The nanobody covered the substrate cleft of a metalloendopeptidase from Clupeocephala, a surface formed mostly by loops around a stretch of helix and short pieces of strand. Nothing here was measured in a binding experiment: both structures and outcomes were computed.

Target sequence: MTFHLSASSELLMEGDLVVPRTRNALACWNNNCLWKKSSNGKVEVPYTVNSQFSSAAKRKIQNAMATFNRKTCVQFVARSTQRDYISIENRDGCFSSLGRTGGKQVVSLQKNGCVYHGIIQHELNHALGFYHEQTRSDRDQYVKINWNYINPRMTHNFKKQRTNNLNTPYDYSSVMHYGRTAFTVQNGRETITPIPNRRVKIGQRQGLSTTDILRINKLYGC

Starting nanobody (VHH, 123 residues): EVQLVESGGGVVQPGGSLRLSCAASGFTISMFSLEWYRQAAGIERELIASIRSSGRRAYVDSVKGRFTISRDNSENTMYLQMNSLRAEDTGLYYCTANPFHGADFGDFGINYWGQGTLVTVSS

Residues are numbered sequentially along each chain, not by an antibody scheme. Each step applied mutations to the working design, meaning the best nanobody so far, and was compared with it.

## Step 1: R52K, S53R and Y112D

In the binder's CDR2, R52 lay against target S8 and formed a salt bridge with target D92, while S53 hydrogen-bonded to target Q110. Y112, in CDR3, only grazed target N187. With R52K, S53R and Y112D together, the nanobody was a poorer predicted binder, and the starting sequence remained the working design. The variant could not be placed reliably on the target. Disturbed CDR2 contacts may have been the cause, but no single mutation could be blamed.

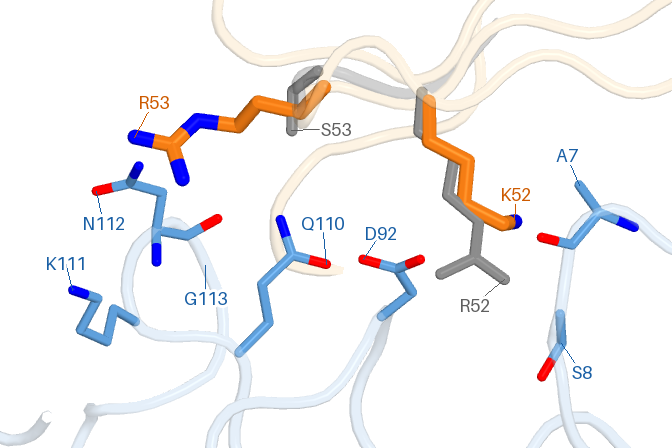
R52K and S53R overlaid on the earlier design's pose near target S8, D92 and Q110, with old side chains gray, new ones orange and target residues blue. These views use one predicted model apiece and draw its polar contacts as dashes; the description keeps to bonds found in a majority of the models.

## Step 2: I110T

I110T put a hydroxyl on a CDR3 position where isoleucine had made only marginal contact with target T181. The result was a better predicted binder and became the working design. The threonine hydrogen-bonded to target T181, and the binder's framework residues Y37 and L47 gained contacts with target R153. Threonine probably suited this polar spot because it kept a branched shape while offering a hydrogen-bonding partner.

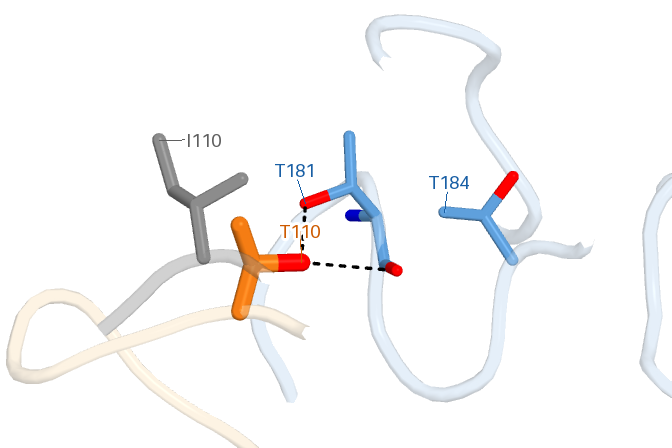
I110T beside target T181 and T184.

## Step 3: G106R

The CDR3 glycine replaced in G106R had just brushed target G203. This variant was a poorer predicted binder and was set aside. The arginine found no lasting partner on the target. The contacts explained little, though the loop may have needed glycine's flexibility or small size.

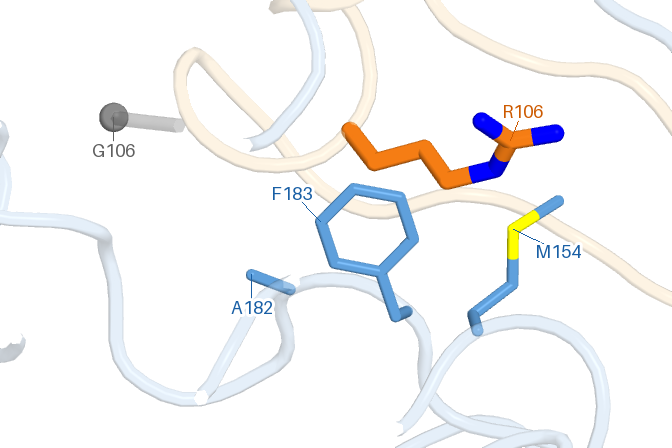
G106R near target M154, A182 and F183, with the old binder overlaid on the new pose.

## Step 4: E35Y, G102S and N111Q

This step combined E35Y in CDR1 with G102S and N111Q in CDR3. Binder E35 had scarcely reached target R153 and G102 had no stable contact, whereas N111 rested against target F183 and hydrogen-bonded to the backbone of target F183 and T184. The combination was a far poorer predicted binder and was dropped. No dependable pose emerged. Glutamine's extra methylene could have moved the amide away from its backbone partners, although the other mutations may also have contributed.

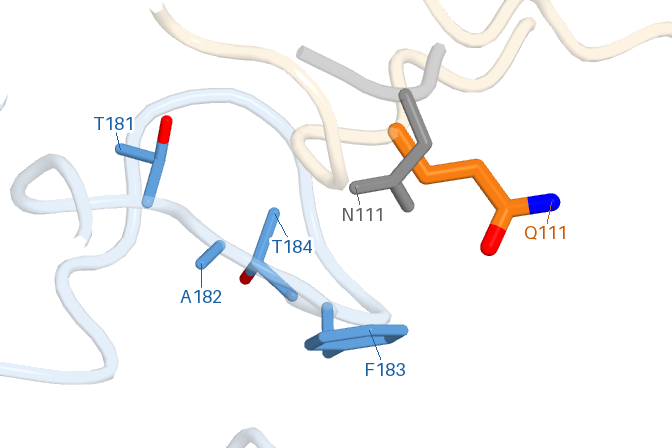
N111Q with target T181, A182, F183 and T184.

## Step 5: F105E

F105E exchanged an aromatic CDR3 residue, which had no consistent contact with the target, for an acidic one. It gave a poorer predicted binder, so the working design stood. The glutamate lay against target A182, whose methyl group could do little to offset a charge, and that may have been the cost.

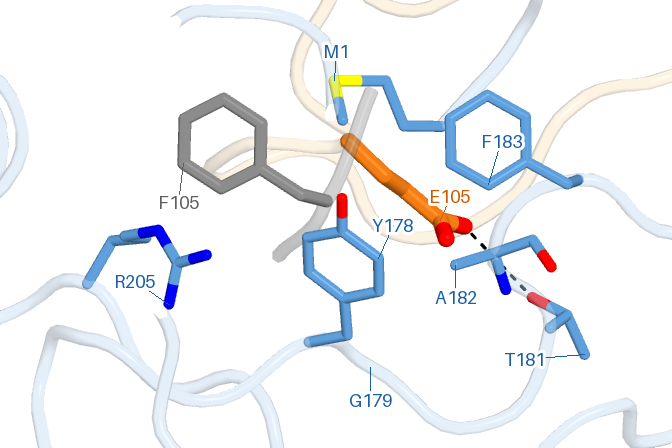
F105E near target T181, A182, F183 and R205.

## Step 6: S50G, D104G and N111H

Before S50G, D104G and N111H, binder S50 in CDR2 lightly touched target F3, and D104 in CDR3 had no settled partner in the working design. Binder N111 held the backbone of target F183 and T184. A far poorer predicted binder resulted, and none of the mutations was kept. Its position on the target was uncertain. Histidine may have failed to reproduce the asparagine's hydrogen bonds, or the added glycines may have loosened the binder.

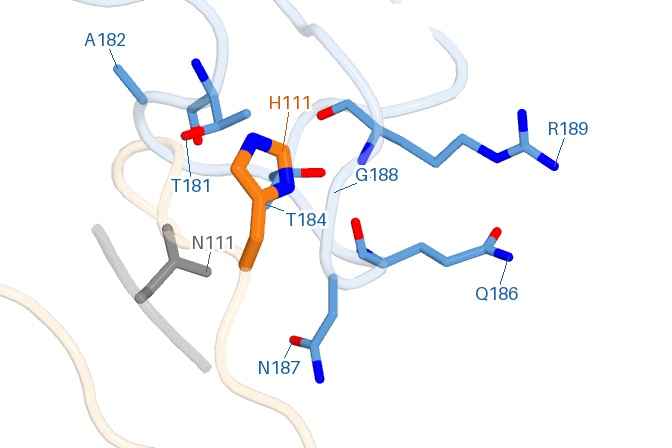
N111H overlaid on the earlier design's pose near target T181, A182 and T184.

## Step 7: F100P

F100P replaced a CDR3 phenylalanine that leaned on target Q110 and G113. The variant was a far better predicted binder and took over as the working design. The pose shifted, with the proline nestled among target G93, C94, Q110, G113 and C114 and its backbone hydrogen-bonded to that of C94. In CDR1, S30 gained a hydrogen bond to target N112 and M31 engaged target Q110 and G113, although binder R52 lost its salt bridge to target D92. The compact, rigid ring probably let the loop sit closer to this glycine-rich wall of the cleft.

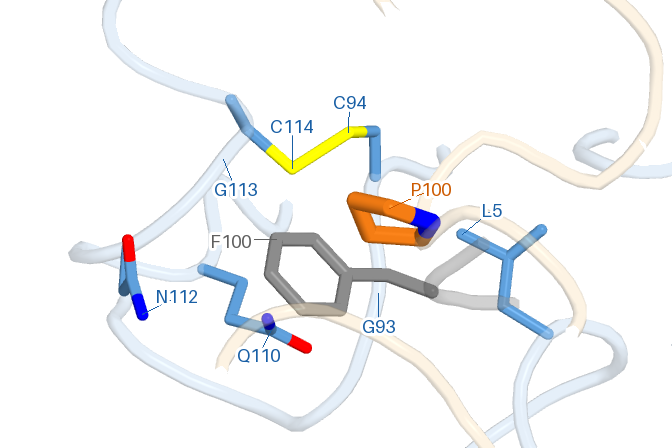
F100P among target G93, C94, Q110, G113 and C114.

## Step 8: S54N

S54N enlarged a CDR2 serine that hydrogen-bonded to target D92 through both its backbone and its hydroxyl. The nanobody became a far poorer predicted binder, and serine was retained. Asparagine made only glancing contact with target D92. Binder M31 also lost its hydrogen bond to target Q110, and binder Y37 its packing against target R153. A short hydroxyl side chain seemed to fit the carboxylate in a way the longer amide could not.

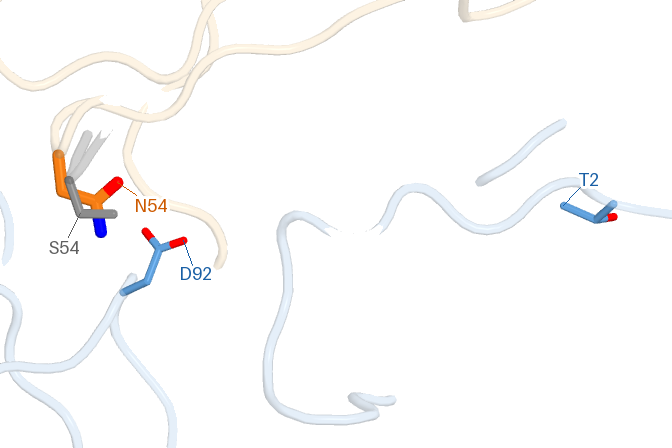
S54N beside target T2 and D92.

## Step 9: Y112L

At the end of CDR3, Y112L removed an aromatic ring that only skimmed target N187. The leucine variant was a poorer predicted binder and was not carried forward. Its contact with target N187 was just as faint, but binder D104 lost its contacts with target T181 and A182. The effect may therefore have been indirect, with tyrosine supporting the shape of the loop.

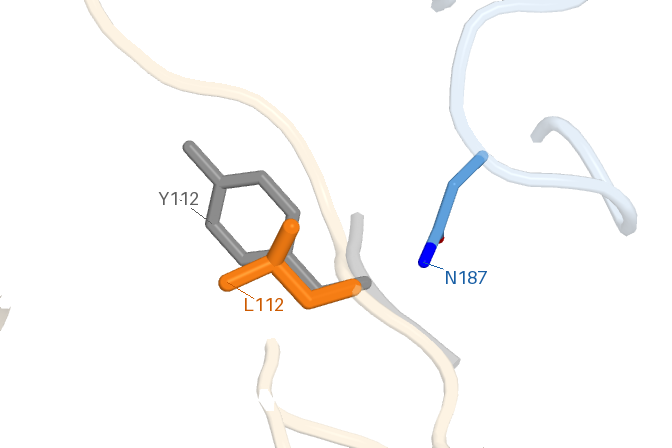
Y112L next to target N187.

## Step 10: G102D

G102D added a carboxylate where the CDR3 glycine now made light contact with target G15 and F183. The variant was neither a better nor a poorer predicted binder, and the working design kept glycine. The aspartate fitted against target Y178, hydrogen-bonded to target H132 and formed a salt bridge with target R205, but it also pressed close to target D16. Repulsion between the two acids plausibly cancelled the gains.

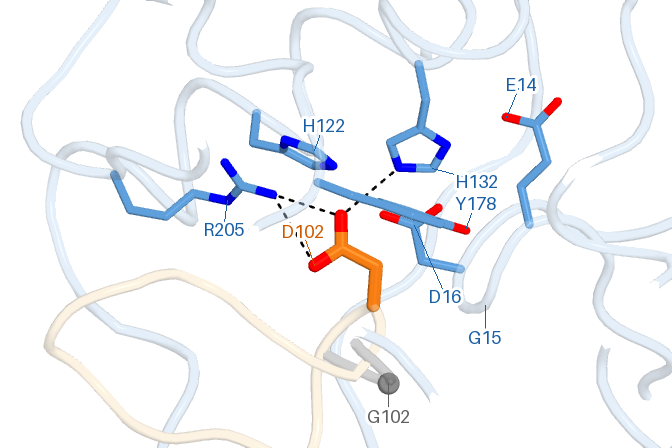
G102D among target D16, H132, Y178 and R205.

## Step 11: S30T, S50A and N111Q

S30T, S50A and N111Q changed one residue in each CDR. Binder S30 had hydrogen-bonded to target N112, S50 had grazed target S6, and N111 had lain against target F183 while bonding to its backbone. Together they made a far poorer predicted binder, which was discarded. It had no trustworthy pose to inspect. As in steps 4 and 6, the loss of binder N111 was a suspect, but that change was not isolated in any of them.

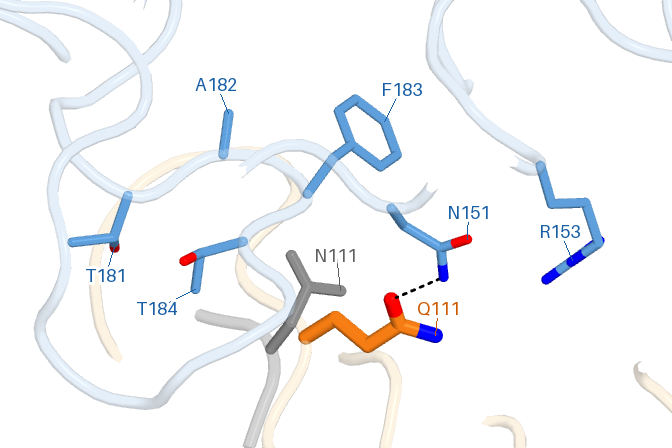
N111Q near target N151, R153, F183 and T184.

## Step 12: R52Y, G102A and F105E

R52Y altered a CDR2 arginine that hydrogen-bonded to the backbone of target S6 and lay against target D92. In CDR3, G102A replaced the glycine near target G15 and F183, and F105E replaced a ring that now rested on target R205. This was a better predicted binder, and all three mutations entered the working design.

The tyrosine kept the arginine's contacts and added packing against target S6 and A7. The alanine met target Y178 and hydrogen-bonded through its backbone to target R205, without bringing a charge near target D16. Elsewhere, binder R56 gained a salt bridge to target D92, binder H101 reached target I119, and binder A103 moved from target Y178 and F183 to R205. The glutamate hardly touched target T181 and had been unfavorable alone in step 5, so it may have been a passenger, but the credit could not be divided.

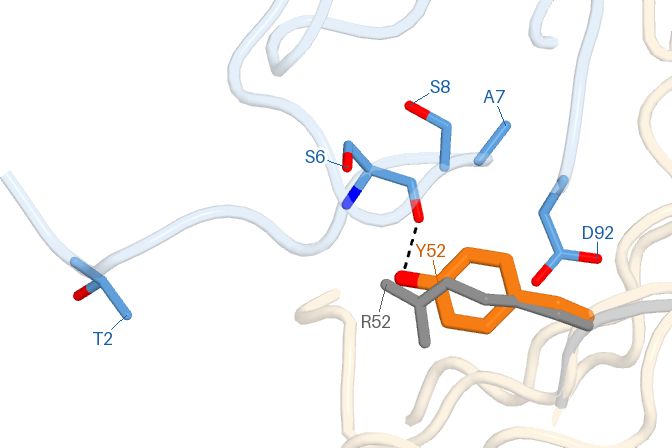
R52Y beside target S6, A7, S8 and D92.

## Step 13: F108M

The CDR3 ring removed by F108M had been seated against target Y116, I119 and R205. Methionine made the nanobody a poorer predicted binder, so phenylalanine stayed. The new side chain kept no steady hold on the target, which suggested that this patch needed a broad, rigid ring more than hydrophobicity alone.

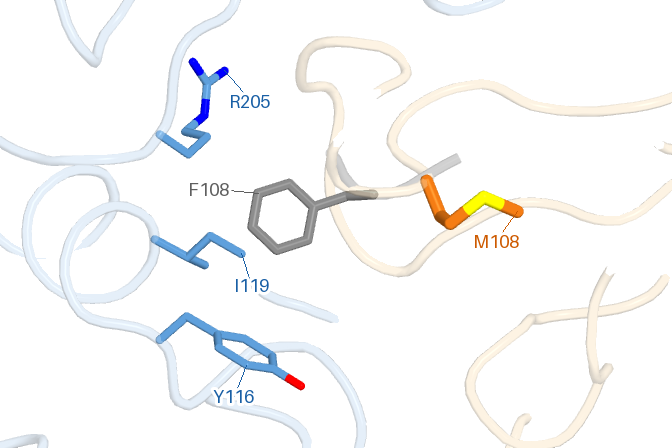
F108M with target Y116, I119 and R205.

## Step 14: P100M, H101D and E105M

P100M, H101D and E105M all fell in CDR3. Binder P100 had fitted against target G93, C94, G113 and C114, and binder E105 had brushed target T181. Binder H101 had contacted target C94, I119 and H122 and hydrogen-bonded to target E123 and R205. The triple mutant was a far poorer predicted binder and went no further.

The pose shifted, and CDR1 lost its hydrogen bonds to target Q110 and N112. Binder M100 touched target Q110 and C114, and M105 reached target I119, while D101 sat close to the acidic target residues D16 and E123. Charge repulsion and the loss of proline's rigidity were both plausible causes.

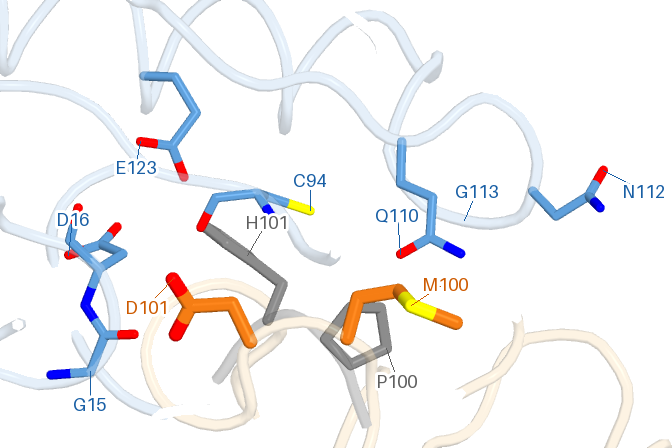
H101D and P100M near target D16, C94, Q110 and E123.

## Step 15: H101F

H101F put a nonpolar ring in place of the CDR3 histidine that bonded to target E123 and R205. The outcome was a poorer predicted binder, leaving the working design unchanged. Phenylalanine lay against target C94, G113 and I119 but could form neither hydrogen bond. New framework contacts with target P152 and V185 apparently did not make up for that loss.

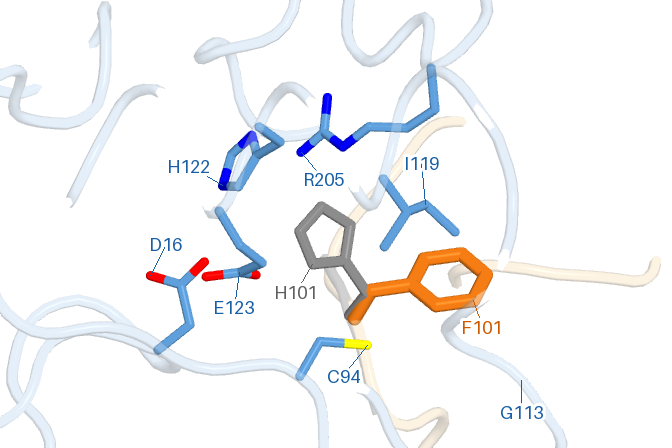
H101F among target C94, I119, H122, E123 and R205.

## Step 16: P100V

P100V substituted a residue of similar size for the CDR3 proline lodged against target G93, C94, G113 and C114. Valine gave a poorer predicted binder, and proline was kept. The valine touched the same residues plus target Q110, yet binder S30, M31 and S54 lost hydrogen bonds to target N112, Q110 and D92, respectively. Proline's constrained backbone thus probably helped position the neighboring loops as well as filling space.

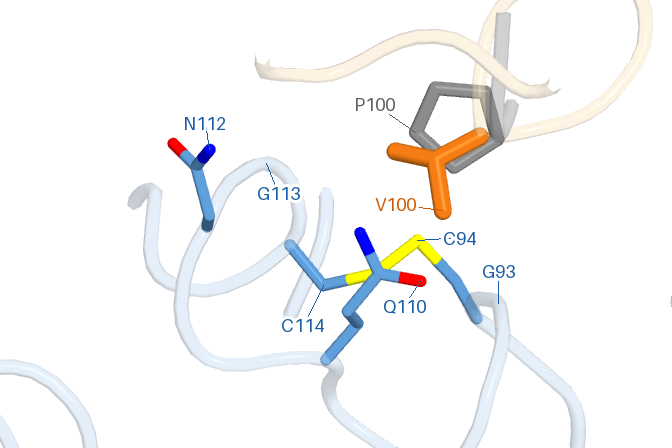
P100V among target G93, C94, Q110, G113 and C114.

## The best design

The best design came from step 12 and carried R52Y, F100P, G102A, F105E and I110T. It was a far better predicted binder than the start, with a confidently modelled interface.

Final sequence: EVQLVESGGGVVQPGGSLRLSCAASGFTISMFSLEWYRQAAGIERELIASIYSSGRRAYVDSVKGRFTISRDNSENTMYLQMNSLRAEDTGLYYCTANPPHAADEGDFGTNYWGQGTLVTVSS

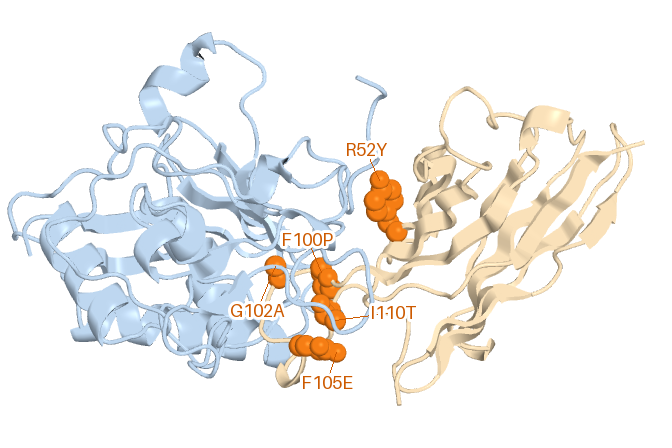
The whole final complex, with the target pale blue, the binder pale orange and side chains that differ from the start as orange spheres.

## What the predictions favored

CDR3 carried the center of the interface. The predictions favored proline at binder position 100 against target G93, C94 and G113, histidine at 101 to bond with target E123 and R205, and an aromatic ring at 108 over target Y116 and I119. Along the target loop from T181 to T184, they favored threonine at binder position 110 and, less certainly, asparagine at 111. Alanine at binder position 102 and tyrosine at 52 were supported only as part of a combination.

At the rim, small hydrogen-bonding side chains held the other loops in the model, most clearly binder S54 on target D92, with binder S53 and S30 on target Q110 and N112. The predictions argued against swapping binder S54 for a larger amide, giving up the ring at 108 or the polar atoms at 101, and probably against placing acids beside target D16 and E123. They also favored keeping binder G106 and Y112, where even a faint contact did not mean a position was free to change.